Redesigning a minibinder against a response regulator receiver domain

The target was a response regulator receiver domain-containing protein from Pseudomonadota: MTVDDEKVDQMLYRRILERSGLVDKVLAFRRAADALAYLKQPDCEGVDVILLDVNMPQMNGFEFLETAVAELGDNFVNGVVIMLTTSLNPEDKARALRFNVVRDCLDKPLRSENLSAIAEMLAGSSAGDERG

The starting binder was a three-helix miniprotein of 66 residues: NGVLQEYAEIVADLLRDSPDFAPELARAIIRYRRKARRTGDPVYLRKARQFRDMFARGRRLYRASQ

Here is the predicted structure of the unmutated complex.
Amino acid sequence: MTVDDEKVDQMLYRRILERSGLVDKVLAFRRAADALAYLKQPDCEGVDVILLDVNMPQMNGFEFLETAVAELGDNFVNGVVIMLTTSLNPEDKARALRFNVVRDCLDKPLRSENLSAIAEMLAGSSAGDERG
Amino acid sequence: NGVLQEYAEIVADLLRDSPDFAPELARAIIRYRRKARRTGDPVYLRKARQFRDMFARGRRLYRASQ
Repeated sequence: MTVDDEKVDQMLYRRILERSGLVDKVLAFRRAADALAYLKQPDCEGVDVILLDVNMPQMNGFEFLETAVAELGDNFVNGVVIMLTTSLNPEDKARALRFNVVRDCLDKPLRSENLSAIAEMLAGSSAGDERG
Repeated sequence: NGVLQEYAEIVADLLRDSPDFAPELARAIIRYRRKARRTGDPVYLRKARQFRDMFARGRRLYRASQ
């Protein structure tokens, strides 16, 4: 799942994810509220990785995390959340990492080396057959 | 240069099969340049420049493949 209001970043992320061979499906949401609504559906198949933009209008990435944890607990994602930001600062990184589901907070643009690290982590935890 | 090459190839792919990509990228560059002027934060100029450089390199790869 990719949650980001910037259409260019969404197009770039989908293509880099597809070329990686690490994922079989990309669910893209330009609004955090729509991503949250998807996760709350009773027939939601579950999401292995969430790439979450910090700076979004209406509901930002931190508000999304707070709401998702409050309403669904930490199980709204099967694996991890990776937060992405245009301007990474230590306070935002520290705030992000306080969420149990958040593995990392990275500067944009997303790189293929970041995806390999995520895949290795998921394989090492309990999702060894993960095909995200 | 590895990052620029990776994204240049991705941009070339998007130019081939996503007609919305070039207009969206052009609009994004303009938005980041405006945000840089409003805020004075140089990170937004760097972002706009990264997108412009990806586009220039990706367009060259796309044209070479025609």

The site centred on a target helix that exposed V8, M11, L12 and I16 among the charged K7, D9, R15 and R19. Neighbouring target loops supplied E6, T86, S87 and the stretch from K108 to R111, which led into S112. Binder helix 1 lay across target L12, R15 and I16, helix 2 covered target K7 and V8, and helix 3 reached target D9, T86 and S87.

All structures and binding outcomes here were computed, and none was measured. Each candidate was made from the best design so far, the incumbent, and compared with it. Residues belong to the binder unless marked as the target's.

1. The first candidate combined V3Y, L14I, E24W and A28I. V3 had touched target R111, L14 target M11 and R15, and A28 target V8, while E24 had formed a salt bridge with target K7. By the model, the candidate was less likely to bind than the start. Every new side chain found additional packing, including I14 against target L12, but W24 could not pair with the lysine's charge and Y44 left target T86. Those losses may have outweighed the added surface.

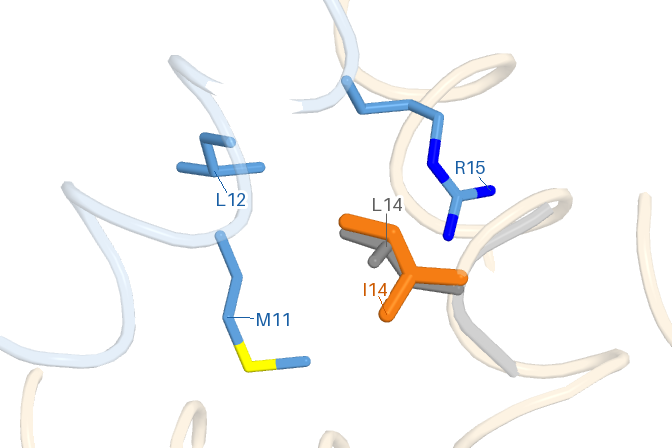
L14I beside target M11, L12 and R15, with the old side chain gray, the new one orange and target residues blue. Only one of the repeated predictions is pictured each time, with dashes for its possible hydrogen bonds; a bond that most other predictions lack is treated as absent in the text.

2. L14W and F21Y enlarged two central residues: L14 had rested on target M11 and R15, and F21 on target M11 and L12. Binding became far less likely in the prediction. The binder could not be placed reliably, so there were no new contacts to read. Crowding by the indole or burial of the tyrosine hydroxyl could have been responsible.

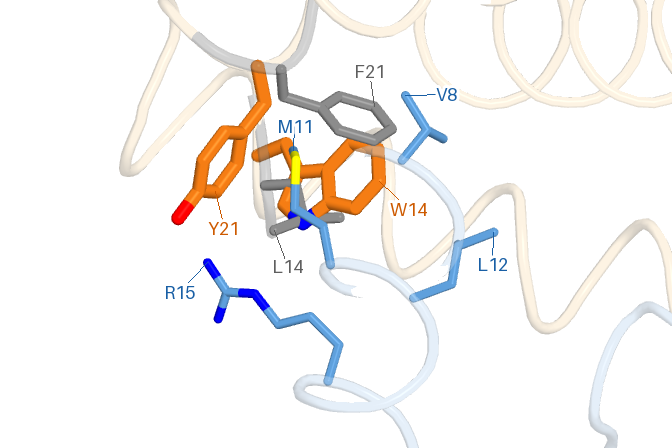
L14W and F21Y with target V8, M11, L12 and R15.

3. Next came Y7W, E9D, E24M and A28N. Y7 had sat among target L12, I16, P109 and L110, hydrogen bonding to the backbone of the last. E9 and E24 had paired with target R19 and K7 respectively, and A28 had touched target V8. The model judged this candidate less likely to bind. W7 preserved the tyrosine's contacts and N28 stayed on target V8, but D9 made only a backbone hydrogen bond with target R19 and M24 offered only packing. The lost salt bridges were a plausible cost.

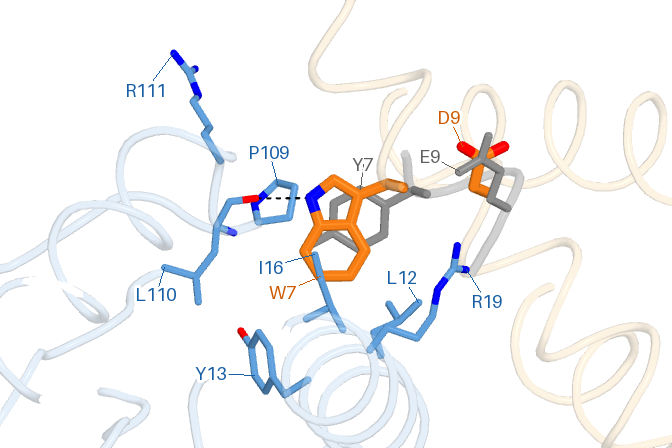
Y7W and E9D with target L12, I16, R19, P109 and L110.

4. E9N, D13L, L25K and Q50R were tried together. Both acids had paired with target R19, L25 had lain against target V8, and Q50 had grazed target P109. The result was much less likely to bind, by the model, and had no dependable docked arrangement. Removing acids and adding bases probably suited this arginine-bearing surface poorly, as would putting a lysine against a valine.

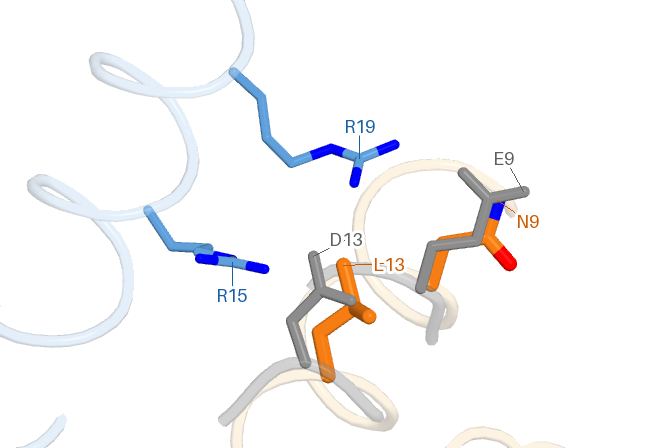
D13L and E9N near target R15 and R19.

5. V3R, D13W and Q50V changed the valine on target R111, the aspartate beside target R15 and R19, and the glutamine at the edge of target P109. The computed likelihood of binding fell sharply. No trustworthy complex emerged, leaving repulsion between R3 and target R111, or excess bulk at position 13, as conjectures.

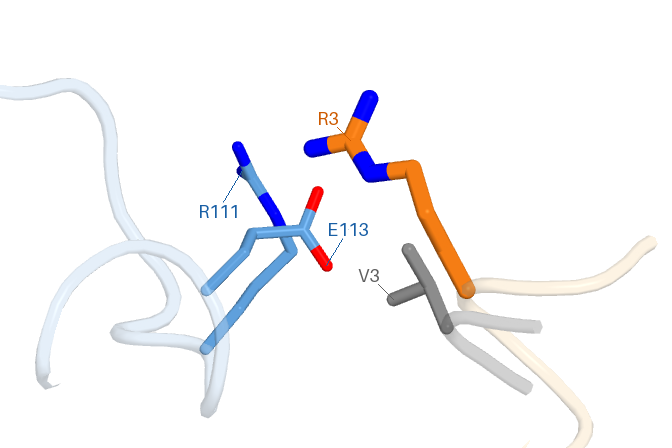
V3R near target R111 and E113.

6. D13Q replaced the acid that paired with target R19, and L25F the leucine on target V8. This pair was predicted to be less likely to bind. Q13 hydrogen bonded to target R15 and F25 still met target V8, but the salt bridge was gone and F21 lost target L12. The larger ring may have disturbed its neighbour's packing, although neither replacement was tested alone.

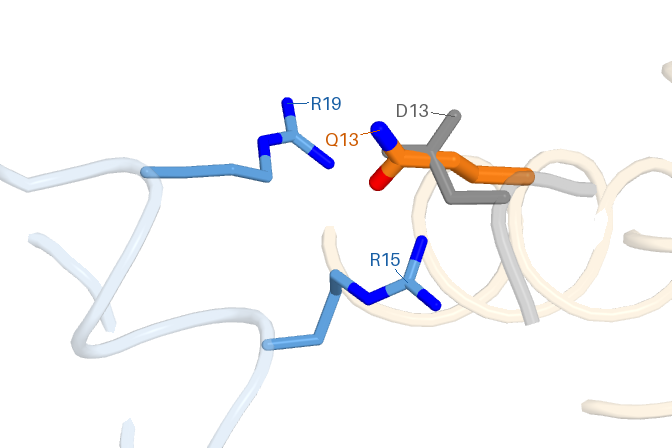
D13Q with target R15 and R19.

7. V11I lengthened a side chain that had only brushed target L12, while F51A removed a ring from target V8. The model made binding less likely. I11 remained marginal, A51 had no steady partner, I10 slipped off target L12, and Y44 left target T86. The alanine probably left a gap in the hydrophobic centre that the isoleucine did not fill.

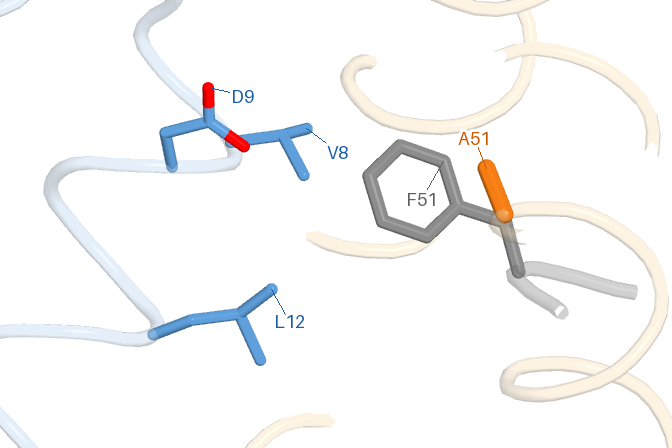
F51A with target V8, D9 and L12.

8. This candidate carried D13S, E24D and A26S. D13 had packed against target R15 and paired with target R19, E24 had paired with target K7, and A26 had made no lasting contact. By the model it was more likely to bind, and it became the incumbent. S13 hydrogen bonded with target R15, D24 retained the salt bridge, and S26 stayed out of contact. L14 also reached target L12, and Y32 engaged target E6. Shorter polar side chains may have let the helices settle differently, though no single replacement could be credited.

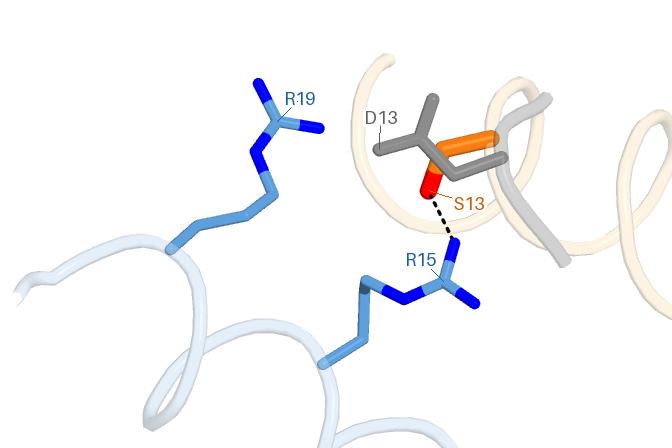
D13S beside target R15 and R19.

9. V43A and M54W altered helix 3, where V43 had touched target T86 and S87, and M54 target L12. Predicted binding became more likely, and both were carried forward. A43 kept the same partners, while W54 spanned target L12 and P109. Y44 returned to target T86, and Y32 moved its hydrogen bond from target E6 to target D9. The indole plausibly filled the space between the target's helix and loop, and the alanine may have allowed a closer approach.

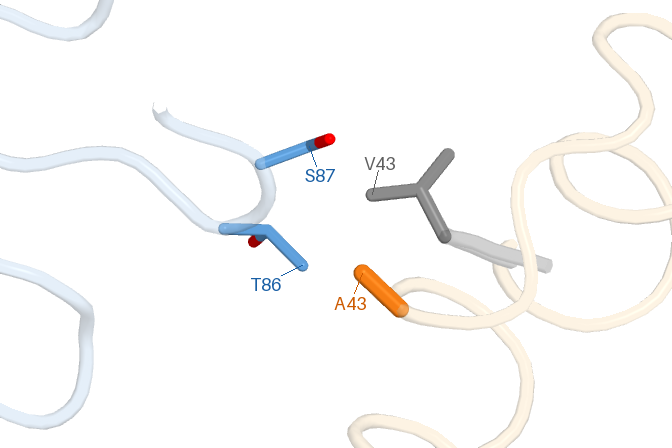
V43A against target T86 and S87.

10. S18N changed a loop residue that skimmed target M11, and Y32W a tyrosine that lay on target E6 and hydrogen bonded to target D9. The candidate came out less likely to bind in the model. N18 packed against target M11, and W32 engaged target E6 and V8 but lost the bond to target D9. Helix 1 also shed contacts with target L110, R111 and S112, suggesting that the binder had shifted as a whole.

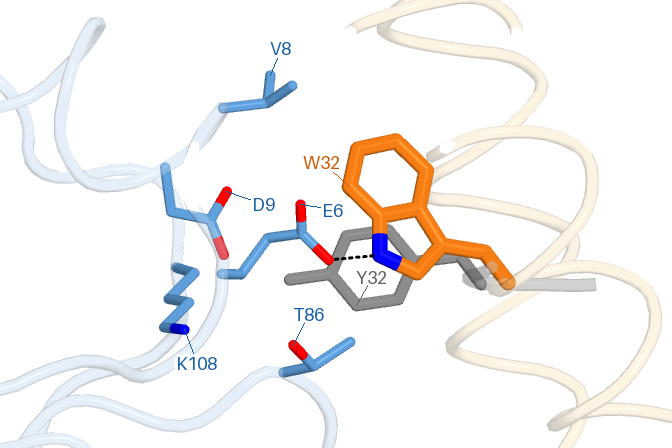
Y32W with target E6, V8, D9, T86 and K108.

11. I10L, S18N and L25I followed. I10 had contacted target L12, R15 and I16, whereas S18 and L25 had scarcely reached target M11 and V8 respectively. The model found binding about as likely as before, so the incumbent stayed. L10 exchanged target L12 for target R19, and N18 and I25 firmed up the marginal contacts. The extra packing brought no evident benefit.

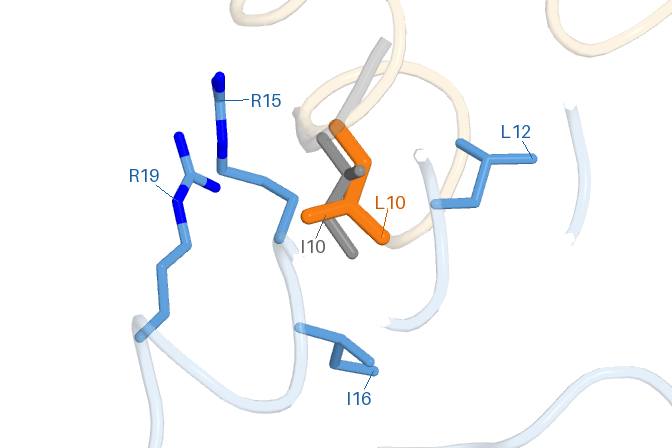
I10L with target L12, R15, I16 and R19.

12. I10N put an amide where isoleucine had met target L12, R15 and I16, and S18G removed the side chain near target M11. Together they made the design less likely to bind, by the model. N10 kept target R15 and hydrogen bonded to target R19, but abandoned both hydrophobic partners; G18 had no steady contact. Lost nonpolar packing was a likely cause, though glycine may also have loosened the loop.

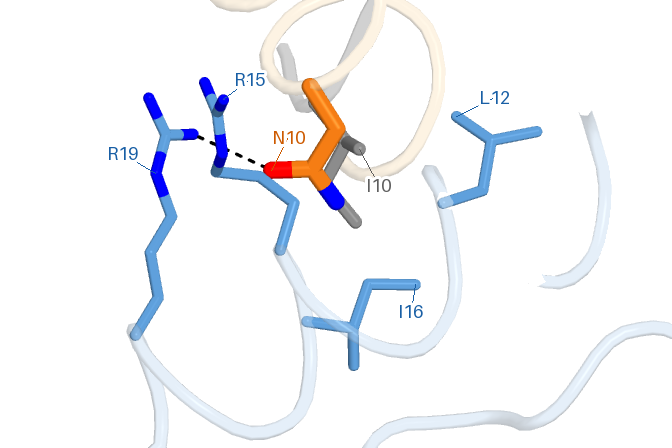
I10N with target L12, R15, I16 and R19.

13. I10L and S18N were then tried as a pair, again replacing the isoleucine on target L12, R15 and I16 and the serine near target M11. The predicted chance of binding was essentially unchanged, and neither was kept. L10 and N18 made the same contacts as in candidate 11, which suggested that L25I had mattered little there.

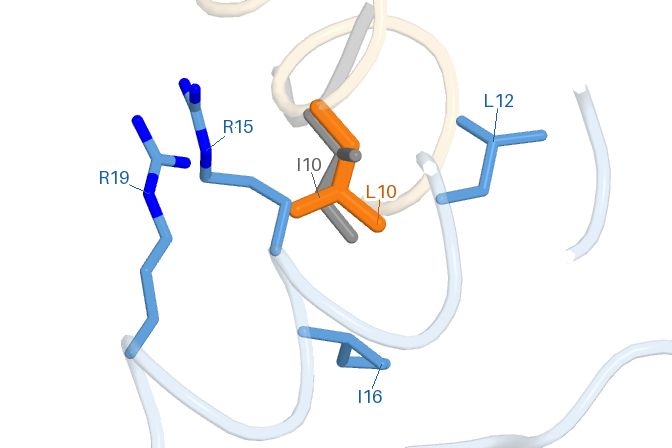
I10L among target L12, R15, I16 and R19.

14. V3Y, E9R, I10T and Y32F came together. V3 had touched target P109 and R111, E9 now only grazed target R19, I10 had lain on target L12, R15 and I16, and Y32 had bonded to target D9. By the model, this candidate was about as likely to bind as the incumbent, which remained. Y3 and T10 preserved the packing, the latter perhaps because threonine is branched like isoleucine. R9 brought a like charge near target R19 and F32 lost the hydrogen bond; the contacts did not explain why no net cost appeared.

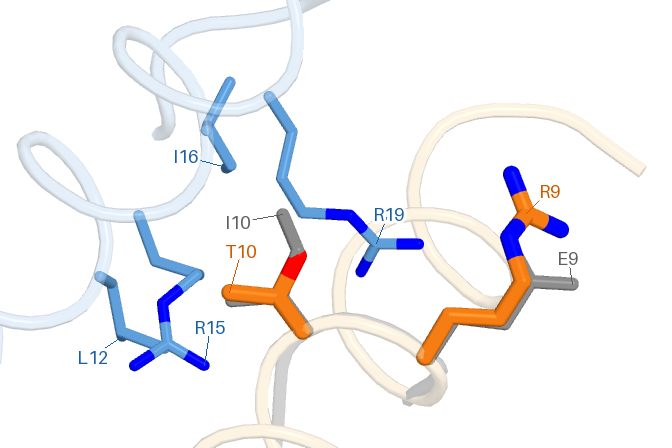
I10T and E9R with target L12, R15, I16 and R19.

15. The next set was S13Q, D17Y, L25F and A28N. S13 and D17 had held target R15 through hydrogen bonding and a salt bridge, while A28 and, faintly, L25 had touched target V8. Modelled binding was far less likely. Q13 hardly reached the target's arginines and Y17 had no stable partner. F25 and N28 met target V8, but F51 lost it and L14 left target L12. Releasing target R15 and crowding target V8 could both have contributed.

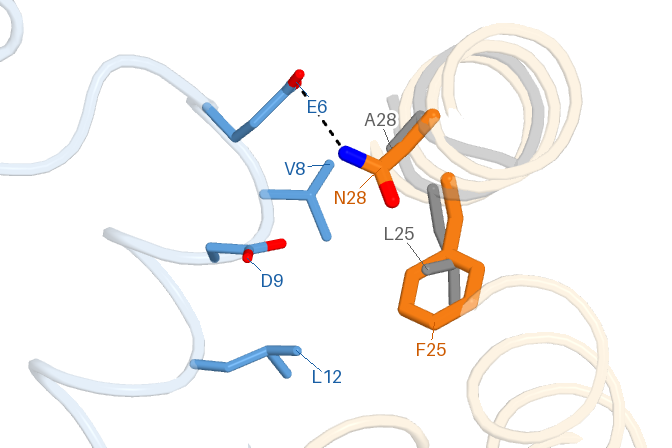
A28N and L25F with target E6, V8, D9 and L12.

16. I10L was paired with L15I, changing the residue on target L12, R15 and I16 and one with no regular target contact. The model saw binding as neither more nor less likely, and the incumbent stood. L10 again favoured target R19 over target L12, and I15 stayed off the interface. Both swaps conserved size and hydrophobicity, which probably limited their effect.

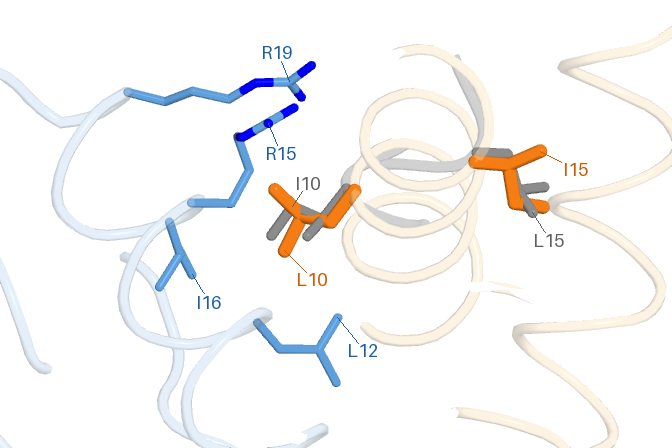
I10L and L15I with target L12, R15, I16 and R19.

17. S18N and L25I revisited the glancing contacts with target M11 and V8. The computed likelihood of binding stayed about level, and the pair was not retained, although both new residues packed against those partners. Since S18N had now been tolerated in several combinations, Y32W looked the likelier source of the setback in candidate 10.

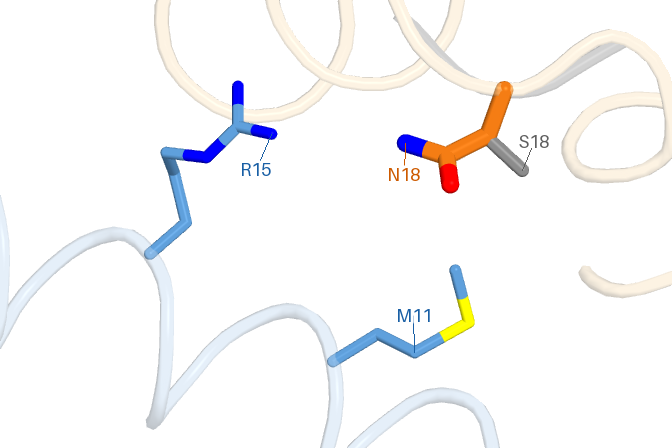
S18N near target M11 and R15.

18. G2P, I10L, D20T and R57E were combined. Of the old residues, only I10, on target L12, R15 and I16, had steady contacts in the incumbent. This candidate was more likely to bind, by the model, and took over. L10 packed against target R15, I16 and R19, while the other new residues made no lasting contact. As I10L had appeared in neutral candidates, the contacts did not explain the gain; effects on helix stability or overall charge were possible.

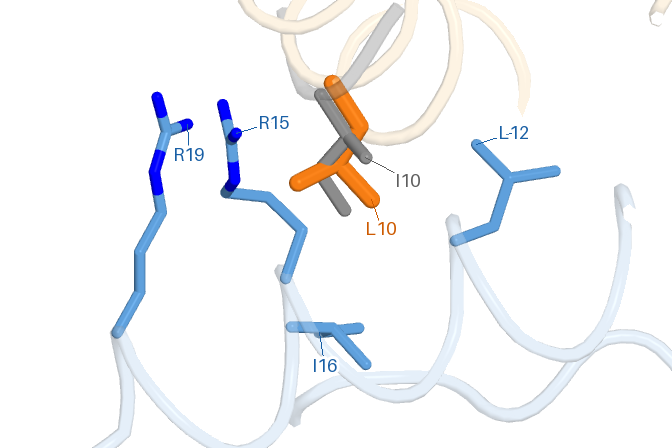
I10L alongside target L12, R15, I16 and R19.

19. E6L replaced a binder glutamate that had hydrogen bonded to target S112, and K47R a lysine that had paired with target D9 and touched target T86. The prediction made binding more likely, and both were adopted. L6 gave up the hydrogen bonds and packed against target I16. R47 kept the lysine's contacts and also lay against target K108. Better cover of the hydrophobic patch, arginine's longer reach, or both may have helped.

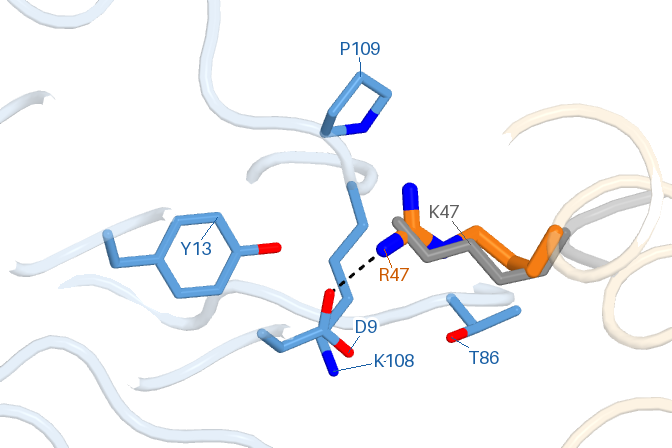
K47R with target D9, Y13, T86, K108 and P109.

Candidate 19 was the best design overall, with a confidently predicted interface, and by the model it was far more likely to bind than the start. It carried G2P, E6L, I10L, D13S, D20T, E24D, A26S, V43A, K47R, M54W and R57E.

Its sequence was: NPVLQLYAELVASLLRDSPTFAPDLSRAIIRYRRKARRTGDPAYLRRARQFRDWFAEGRRLYRASQ

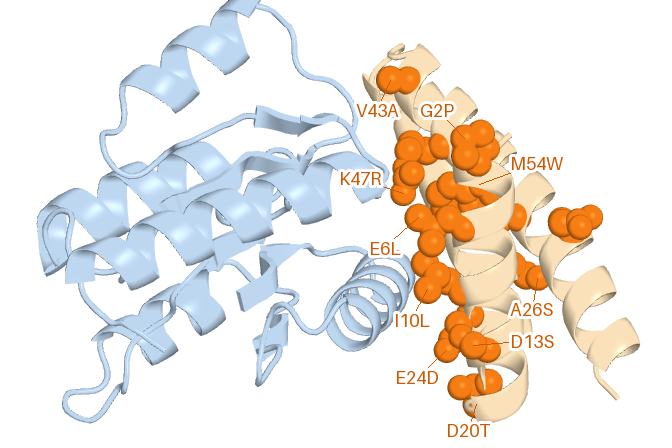
The final complex, with the target pale blue, the binder pale orange and side chains that differ from the start as orange spheres.

The predictions favoured continuous hydrophobic cover over target V8, M11, L12 and I16, extending to target P109. Leucines at binder positions 6, 10 and 14, aromatic rings at 7, 21, 51 and 54, and a small A28 provided it, with Y7 also bonding to the backbone of target L110. Position 10 accepted isoleucine, leucine or threonine, all of which kept contact with target I16.

Around that centre, the model preferred matched polar partners: a small S13 and an acidic D17 for target R15, an acid at 24 for target K7, and the bases R31, K35 and R47 for target E6, D5 and D9 respectively. A43 and Y44 covered target T86, and either tyrosine or phenylalanine served at 32.

Candidates predicted to fare worse included those that removed the acid at 17 or 24, put leucine, glutamine or tryptophan at 13, enlarged 14 and 21 together, enlarged 28 or 32, placed lysine or phenylalanine at 25, or stripped nonpolar packing from 10 or 51. These replacements all came in combinations, so each warning remained an inference. Extra contacts alone were a poor guide: the predictions favoured added packing where the charge pairs with target K7, D9 and R15 stayed intact.